# A nanobody against non-heme chloroperoxidase

The site on this non-heme chloroperoxidase from Flavobacteriaceae poses a problem of mixed chemistry. Its loops set acidic and amide side chains beside prolines and aliphatic residues, while neighbouring helices add methionine and phenylalanine. A binder has to cover the nonpolar surface while compensating any polar group that it strips of water.

Target sequence: MIILAVPPDDLFKGMENGIKNDRAGFLKGFGSGFVNYEENKERISQAQLDYNFQIALDASPKGTLDCINAFGRTDLRDALKKIDVPTLFIHGDTDNIVPIEPSSKQGHSIVKDSKLEIIKDAPHGLYVTHKDEVNKILLDFIK

Starting nanobody: QVQLQESGGGLVQPGGSLRLSCAASGTIFSLNSMGWYRQAPGKERELVASIFGFGYTYYAESVEGRFTISRDNVKNTLYLQMNSLKPEDTAMYYCRDYRYKSWGQGTQVTVSS

The predicted pose of the binder on its target:
């Protein structure tokens, strides 16, 4: 994933405010957006969504903020240029957490021996909602 | 489903400015990422700028420093401030909500003397 540099304060501030005001509400909303739940109800049950939400709640508030901050501070463009092995990018074309064009499409353009597999109508959490499609792509790639 | 309506395009001289707006209605999630794309005649639609739901912004190299993407979650409106416009910025401009693959109808920007 290519993450363009953003000042940590801007990224952190929005998420920090959400967590401070209502951590459970923020995590529930984020979890729903992670899988585009309203569009993927036939692919993921409410029970699975609630289970993932409970796992997120068990993380410490400080730990959650630190992971978000680490995510936003890493610029991988130079590291991507060094990759010289076969590489696979899998991305959903309705990923609203990490849009495909500024991320996987950029990474694919940088990594010489890479393949980009786009799963139609898939969200960020595509490994949960579109697991059969993901598994097929992975198996085809490693053969 | 979300409905998107772009406005603010027009004819402007090189060096001028325009501010595009995209009104979003329907099911709106404040953490949705949104973006501006453009398409010149005979070319493919290209990304101009994106704003992630958590606030991170991305700009195509050709517009960085000249364009600014922003959003007003109270008005459910996405903006593109375009400064120092060049003839190569001439295109139909579209907004997008990444969750729904929704596009607006577009607003024409023409930069010429």
């Amino acid at each position: 994933m290519i993450i363009l540099a953003v000042p940590p304060d801007d990224l952190f501030k929005g998420m920090e405010n959400g967590i401070k005001n209502d951590r459970a509400g923020f995590l529930k909303g984020f979890g729903s957006g992670f899988v585009n739940y309203e569009e993927n109800k036939e692919r993921i049950s409410q029970a699975q969504l609630d289970y993932n939400f409970q796992i997120a709640l068990d993380a410490s508030p400080k730990g959650t903020l630190d992971c978000i901050n680490a995510f936003g501070r890493t610029d991988l463009r130079d590291a991507l240029k060094k990759i010289d092995v076969p590489t696979l990018f899998i991305h959903g074309d309705t990923d609203n957490i990490v849009p495909i064009e500024p991320s996987s499409k950029q990474g694919h353009s940088i990594v010489k021996d890479s393949k980009l597999e786009i799963i139609k109508d898939a969200p960020h959490g595509l490994y949960v909602t579109h697991k059969d499609e993901v598994n097929k792509i992975l198996l085809d790639f490693i053969k | 489903q979300v409905q998107l309506q772009e406005s603010g395009g027009g004819l402007v001289q090189p060096g001028g400015s325009l501010r595009l707006s995209c009104a979003a209605s329907g099911t709106i999630f404040s953490l949705n990422s949104m973006g501006w794309y453009r398409q010149a005649p005979g070319k493919e639609r290209e990304l101009v700028a994106s704003i992630f739901g958590f606030g991170y912004t991305y700009y195509a190299e050709s517009v960085e420093g000249r364009f600014t993407i922003s959003r007003d979650n109270v008005k459910n409106t996405l903006y593109l401030q375009m400064n120092s416009l060049k003839p190569e910025d001439t295109a139909m401009y579209y907004c997008r909500d990444y969750r729904y693959k929704s596009w607006g109808q577009g607003t024409q920007v023409t930069v010429s003397s």

Every structure here, and every verdict on whether binding rises, falls or holds, is computed rather than measured. Residues are numbered sequentially along each chain, not by an antibody scheme. Each round makes one or more replacements in the running best, which at first is the starting nanobody.

## The acidic edge and the CDR2 aromatics

Round 1 makes p.Lys101Asn in CDR3, where the lysine lies against target Asp93 and Thr94 and forms salt bridges with Asp93 and Asp121. Benchmarked against the running best, the variant ranks lower for predicted binding. No reliable pose emerges, but the loss of a positive charge beside these carboxylates is a plausible cost.

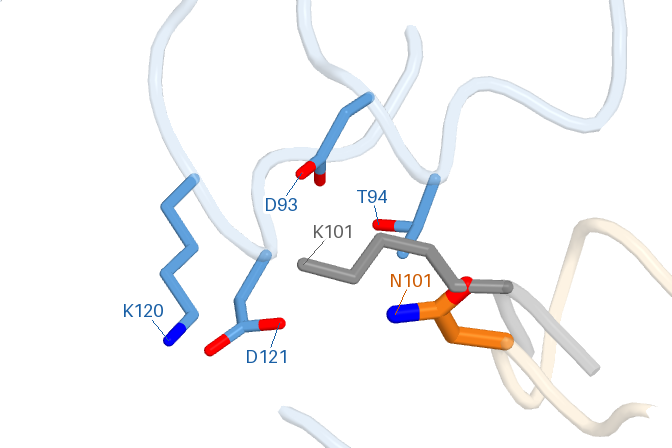
The p.Lys101Asn site, with the old side chain in gray, the new one in orange, and target Asp93, Thr94, Lys120 and Asp121 in blue. Only one of the repeated predictions is pictured each time, with dashes for its possible hydrogen bonds; the description keeps to bonds found in a majority of the models.

Round 2 combines p.Phe54Tyr + p.Tyr58Val + p.Lys101Asn. In CDR2, Phe54 touches target Met15, while Tyr58 rests on target Pro102 and hydrogen-bonds to Gln106; the lysine is paired as before. The resulting complex is likely looser than with the running best. Its geometry is uncertain, and the lysine replacement alone might account for the decline.

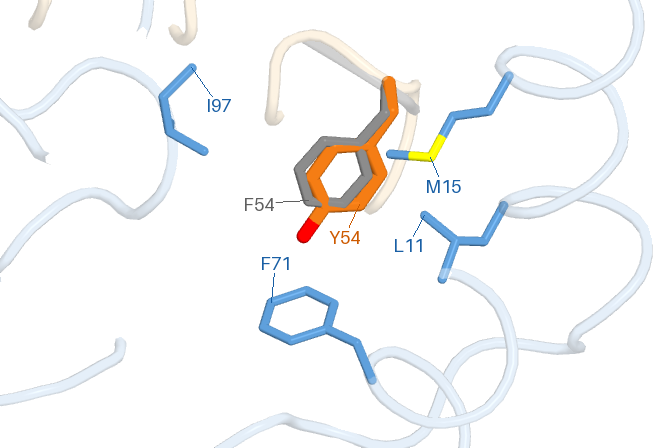
The p.Phe54Tyr replacement laid onto the earlier pose, near target Leu11, Met15, Phe71 and Ile97.

Round 3 tries p.Phe52Trp + p.Phe54Tyr + p.Arg99Lys. Binder Phe52 covers target Val98, Pro99 and Pro102, and binder Phe54 meets target Met15. In CDR3, Arg99 touches target Asn36 and Asn96 and pairs with Glu39. The computed binding call is a loss. Without a dependable structure, the three effects cannot be separated.

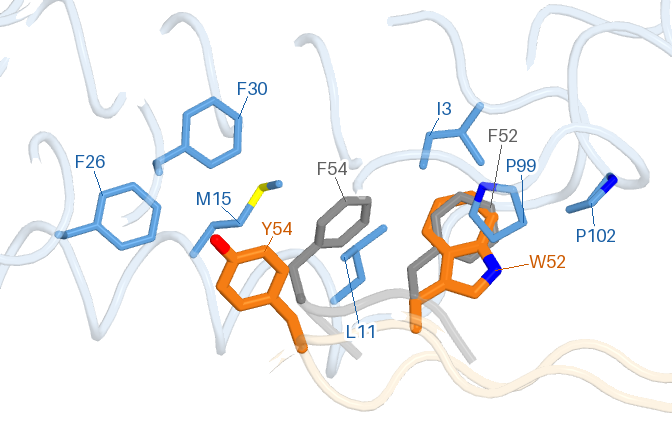
The p.Phe52Trp + p.Phe54Tyr sites with target Leu11, Met15, Phe26, Phe30, Pro99 and Pro102.

Round 4 makes p.Phe54Pro at the ring that meets target Met15. This likely makes the nanobody a looser binder than the running best. The variant cannot be placed with confidence; proline removes the aromatic surface and restricts the backbone, and either could matter.

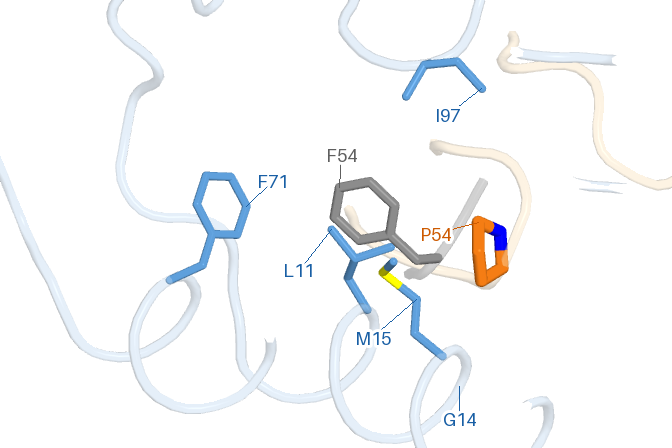
The p.Phe54Pro site with target Leu11, Gly14, Met15, Phe71 and Ile97.

Round 5 pairs p.Phe52Trp + p.Lys101Asn, changing the ring over target Val98, Pro99 and Pro102 and the lysine that bridges target Asp93 and Asp121. With this pair, the nanobody is predicted to bind more tightly, and it becomes the running best. Binder Trp52 covers the same residues as its predecessor, while Asn101 only grazes target Asp93 and Thr94. Binder Tyr98 gains a hydrogen bond to target Glu101, and binder Tyr58 loses its bond to target Gln106.

Since p.Lys101Asn alone is unfavorable, the tryptophan probably supplies the gain, perhaps by spreading a broader ring over the prolines. Round 3 shows that it does not prevail in every combination.

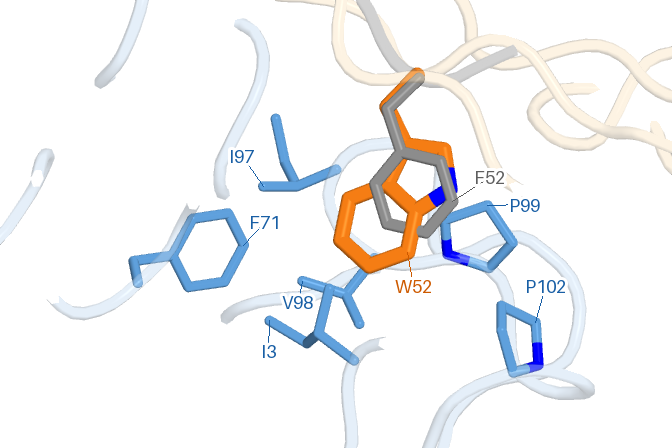
The p.Phe52Trp site with target Ile97, Val98, Pro99 and Pro102.

## Around the target's Asn96 loop

Round 6 introduces p.Ser33Ile + p.Phe54Met. In CDR1, Ser33 hydrogen-bonds to the backbone of target Asn96 and touches Pro99. Binder Phe54 now sits against target Met15, Phe26 and Phe30. Compared with the running best, the variant ranks far lower for predicted binding. No trustworthy pose results. Isoleucine may crowd a close polar contact and methionine lacks a flat ring, but neither effect is isolated.

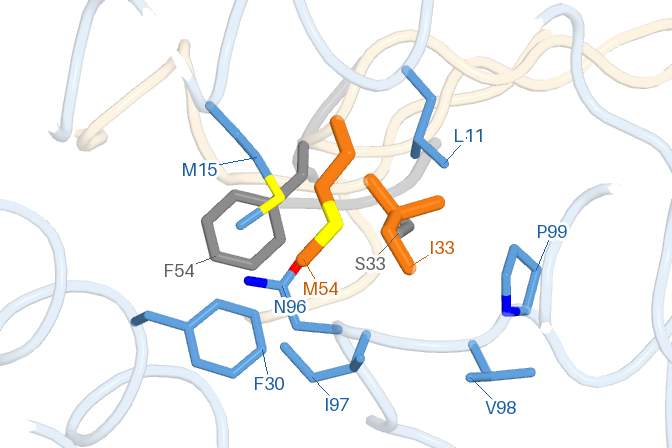
The p.Ser33Ile + p.Phe54Met sites with target Met15, Phe30, Asn96 and Pro99.

Round 7 makes p.Gly53Val + p.Tyr56Gly + p.Arg99Lys. In CDR2, Gly53 scarcely reaches target Asn96, and Tyr56 lies on target Pro7. Binder Arg99 contacts target Asn36 and Asn96 and forms a salt bridge with Glu39. The complex is likely tighter than with the running best, and all three replacements are carried forward.

The new Val53 rests against target Ile97, binder Gly56 skims target Asp10 and Leu11, and binder Lys99 touches target Asn96 without the salt bridge. Elsewhere, binder Leu31 gains a backbone hydrogen bond to target Asn96, Trp52 reaches target Leu11, and Asn101 settles against target Asp93. The loops seem to reseat together, so no single replacement earns the credit.

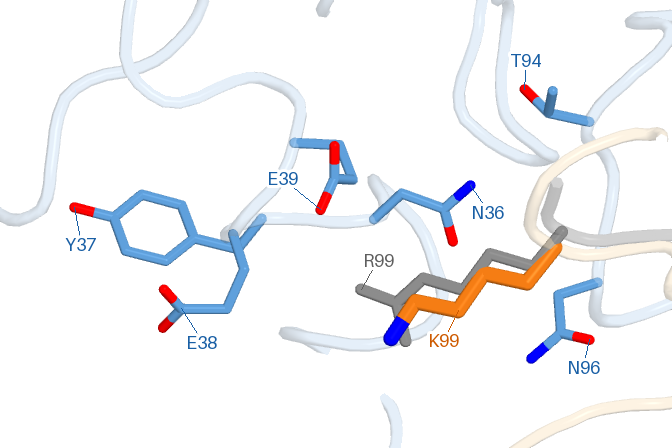
The p.Arg99Lys site with target Asn36, Glu39, Thr94 and Asn96.

Round 8 turns to p.Arg96Tyr + p.Tyr98Phe in CDR3. The arginine hydrogen-bonds to the backbone of target Asp93 and pairs with Glu101; the tyrosine covers target Pro99 and also bonds to Glu101. The computed call for binding is a large loss. The pose is unresolved, but removing both a charge and a hydroxyl plausibly leaves that glutamate poorly compensated.

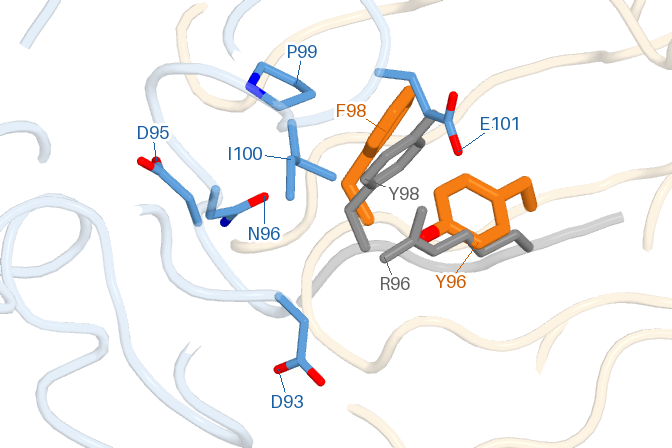
The p.Arg96Tyr + p.Tyr98Phe sites with target Asp93, Asp95, Pro99 and Glu101.

Round 9 places p.Gly55Glu in CDR2, where the glycine makes only glancing contact with target Asp10. This likely makes a looser binder than the running best. The glutamate's contact is just as marginal, so contacts do not explain the result. Repulsion between the acids or lost backbone freedom may contribute.

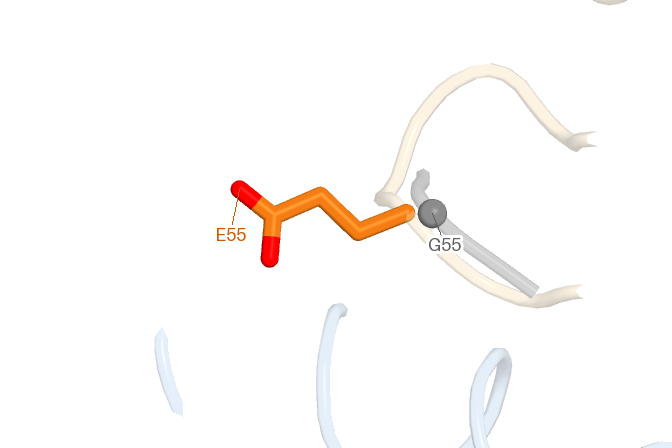
The p.Gly55Glu site, with no target residue near enough to be drawn.

Round 10 joins p.Ser33Phe + p.Gly55Pro, at the serine bonded to target Asn96 and the glycine near target Asp10. So altered, the nanobody is expected to bind far more loosely. No reliable model is available, although a phenyl ring may not fit the serine's space and proline may distort CDR2.

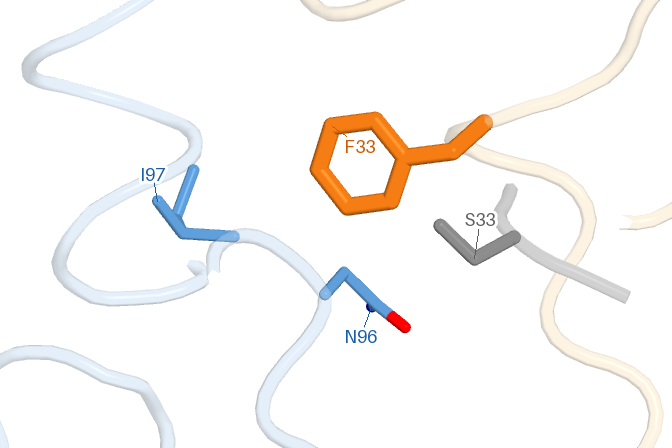
The p.Ser33Phe site with target Asn96 and Ile97.

Round 11 tests p.Ser33Tyr + p.Tyr98Arg. The outgoing serine bonds to target Asn96, and the outgoing tyrosine spans target Pro99 and Glu101. Set against the running best, the variant ranks far lower for modelled binding. Its contacts are uncertain. Arginine could in principle pair with the glutamate, but any such benefit seems outweighed by bulk at binder position 33, the missing ring at 98, or both.

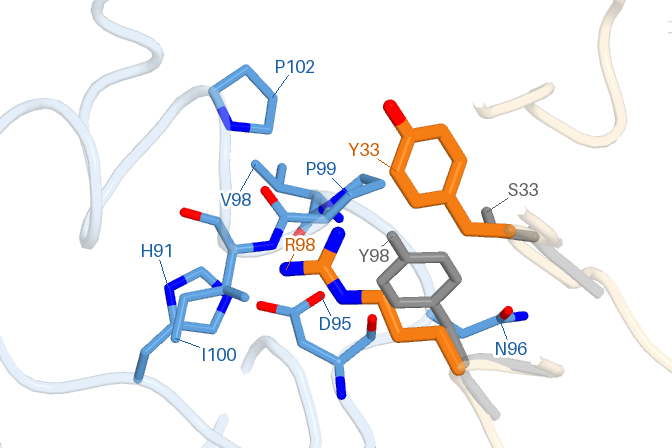
The p.Ser33Tyr + p.Tyr98Arg replacements laid onto the earlier pose, near target Asp95, Asn96, Val98 and Pro99.

Round 12 brings p.Ser33His + p.Thr57Leu + p.Lys99His. Binder Ser33 and Lys99 both engage target Asn96, while Thr57 in CDR2 brushes target Pro8 and Asp10. This complex is likely much looser than with the running best, and its arrangement is unclear. Every larger residue tried at binder position 33 accompanies a large loss, which suggests a tight space, although none is tested alone.

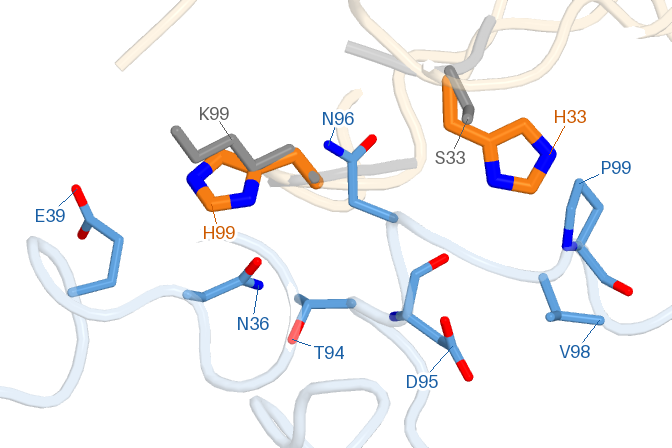
The p.Ser33His + p.Lys99His replacements laid onto the earlier pose, near target Asn36, Glu39, Asn96 and Pro99.

## The proline surface and the helical patch

Round 13 makes p.Trp52Asp + p.Phe54Leu + p.Lys99Tyr. The tryptophan covers target Leu11, Pro99 and Pro102, the phenylalanine meets target Met15, Phe26 and Phe30, and the lysine touches target Asn96. The predicted binding call is a large loss. No pose is secure, but a carboxylate on nonpolar surface would be costly to desolvate, and the other replacements may add to the penalty.

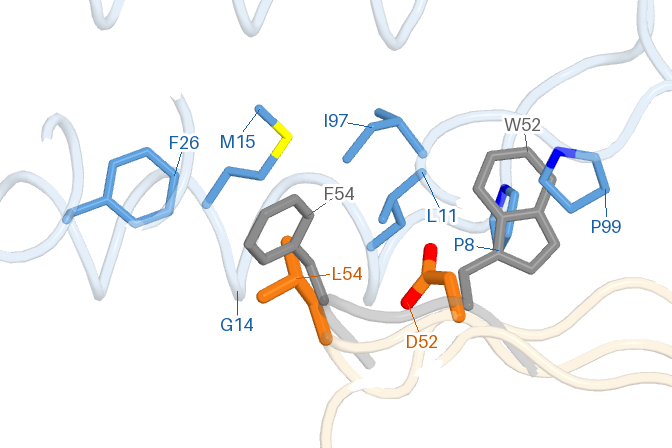
The p.Trp52Asp + p.Phe54Leu replacements laid onto the earlier pose, near target Leu11, Met15, Phe26 and Pro99.

Round 14 makes p.Trp52Leu alone, at the ring over target Leu11, Pro99 and Pro102. The replacement likely yields a looser binder than the running best. Leucine keeps Leu11 and Pro99 but no longer reaches Pro102. Binder Ser33 gains a hydrogen bond to target Asn96, yet Phe54 parts from target Met15 and Tyr98 loses its bond to target Glu101. Hydrophobicity alone appears insufficient: the indole's breadth may also hold neighbouring contacts in register.

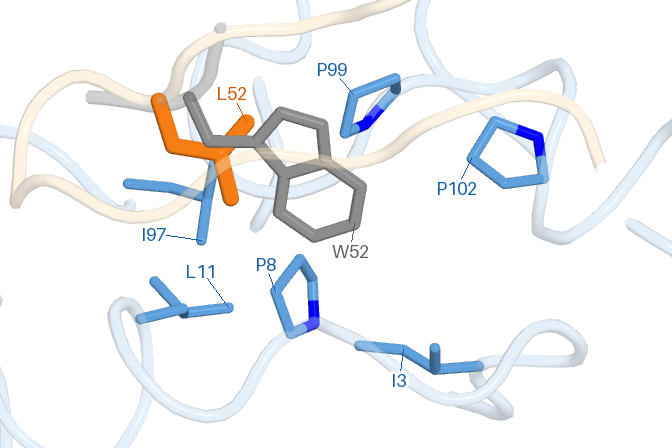
The p.Trp52Leu site with target Leu11, Ile97, Pro99 and Pro102.

Round 15 applies p.Tyr58Phe + p.Tyr98Phe. Binder Tyr58 lies on target Pro102, and Tyr98 lies on target Pro99 while bonding to Glu101. With both hydroxyls removed, the nanobody is predicted to bind far more loosely. Each ring stays on its proline, but the bond to Glu101 disappears. That is the most visible candidate for the cause, though either replacement may contribute.

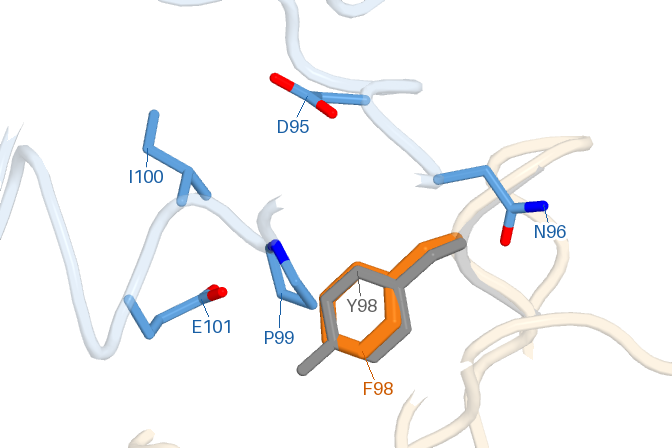
The p.Tyr98Phe site with target Asn96, Pro99, Ile100 and Glu101.

Round 16 tries p.Val53Phe, where the valine touches target Ile97. Benchmarked against the running best, the variant ranks lower for computed binding. The ring keeps Ile97 and adds target Gly33 and Asn96, so lost contact is not the explanation. It may instead crowd the target loop.

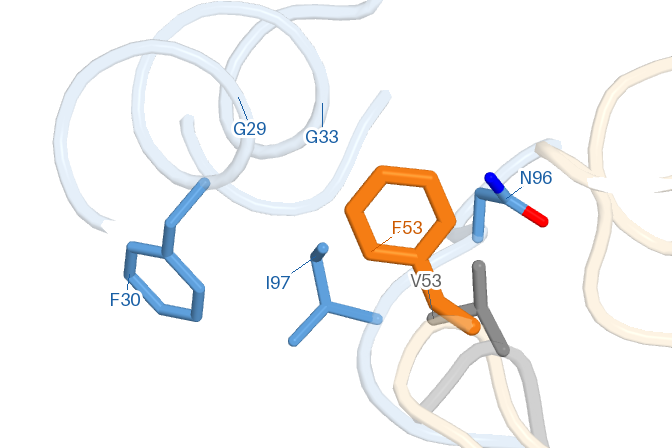
The p.Val53Phe site with target Phe30, Gly33, Asn96 and Ile97.

Round 17 makes p.Phe54Tyr alone, at the ring set against target Met15, Phe26 and Phe30. The complex is likely tighter than with the running best, and the replacement is kept. Tyrosine retains those contacts, adds target Ile97, and forms backbone-to-backbone hydrogen bonds with target Lys13 and Gly14. Binder Gly55 bonds in the same way to target Phe12, which binder Trp52 now touches too.

Because the new bonds involve the main chain, the gain probably reflects closer seating of CDR2. The same replacement appears in the losses of rounds 2 and 3, so its value there may be masked by its partners or depend on later changes.

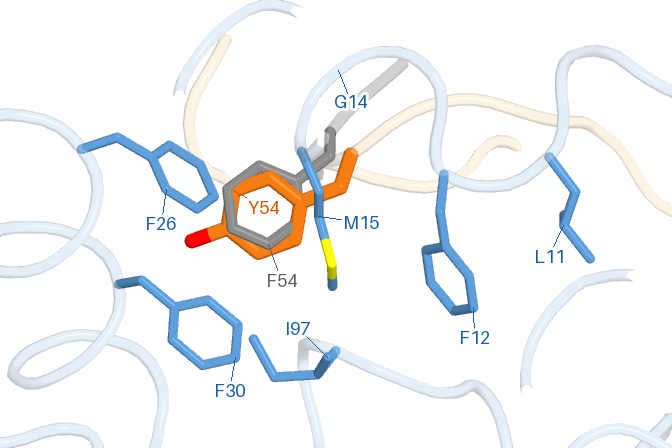
The p.Phe54Tyr site with target Phe12, Gly14, Met15, Phe26, Phe30 and Ile97.

Round 18 isolates p.Tyr58Phe, at a ring now touching target Leu4 and Pro102. The modelled binding call is a loss. Phenylalanine keeps Pro102 but not Leu4, suggesting that the hydroxyl lends useful reach. The decline is smaller than in round 15, which hints that the hydroxyl of binder Tyr98 also matters, although the backgrounds differ.

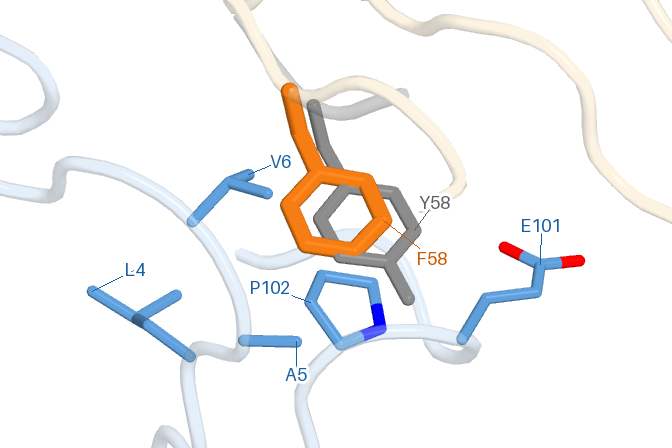
The p.Tyr58Phe site with target Leu4, Ala5, Val6, Glu101 and Pro102.

## The whole interface

The best design overall comes from round 17 and carries p.Phe52Trp + p.Gly53Val + p.Phe54Tyr + p.Tyr56Gly + p.Arg99Lys + p.Lys101Asn. It ranks far above the start for predicted binding, and its interface is modelled with confidence. It contains all three replacements that lose together in round 3, a sign of how much their setting matters.

Final sequence: QVQLQESGGGLVQPGGSLRLSCAASGTIFSLNSMGWYRQAPGKERELVASIWVYGGTYYAESVEGRFTISRDNVKNTLYLQMNSLKPEDTAMYYCRDYKYNSWGQGTQVTVSS

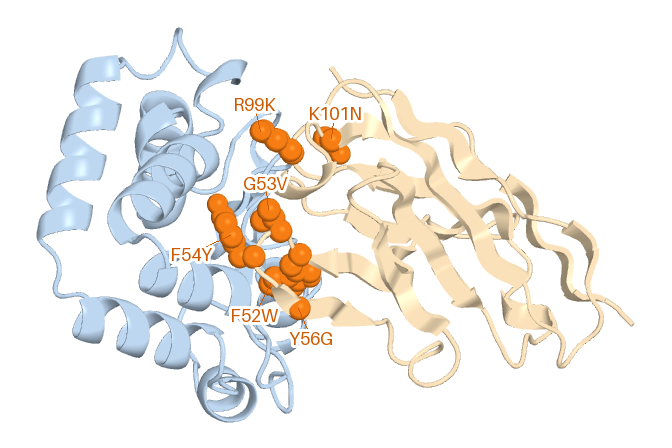
The final complex, with the target in pale blue, the binder in pale orange, and side chains that differ from the start as orange spheres.

The predictions favor broad aromatic side chains over the target's nonpolar surface: tryptophan at binder position 52 across target Leu11, Phe12, Pro99 and Pro102, tyrosine at 54 against the helical patch, and tyrosine at 58 on target Leu4 and Pro102. Between these rings they favor small residues, with valine at 53 and glycine at 55; glycine at 56 is supported only in combination.

Along the polar loop, they favor a small hydrogen-bonding serine at binder position 33 facing target Asn96, arginine at 96 bonding to the backbone of target Asp93, and tyrosine at 98 joining the untested framework Tyr37 at target Glu101. The starting salt bridges from binder positions 99 and 101 appear expendable when other contacts compensate. The predictions disfavor bulk at binder position 33, phenylalanine at 53, smaller or charged residues at 52, proline at 54 or 55, glutamate at 55, and stripping the hydroxyls from the tyrosines that lie on the target's prolines.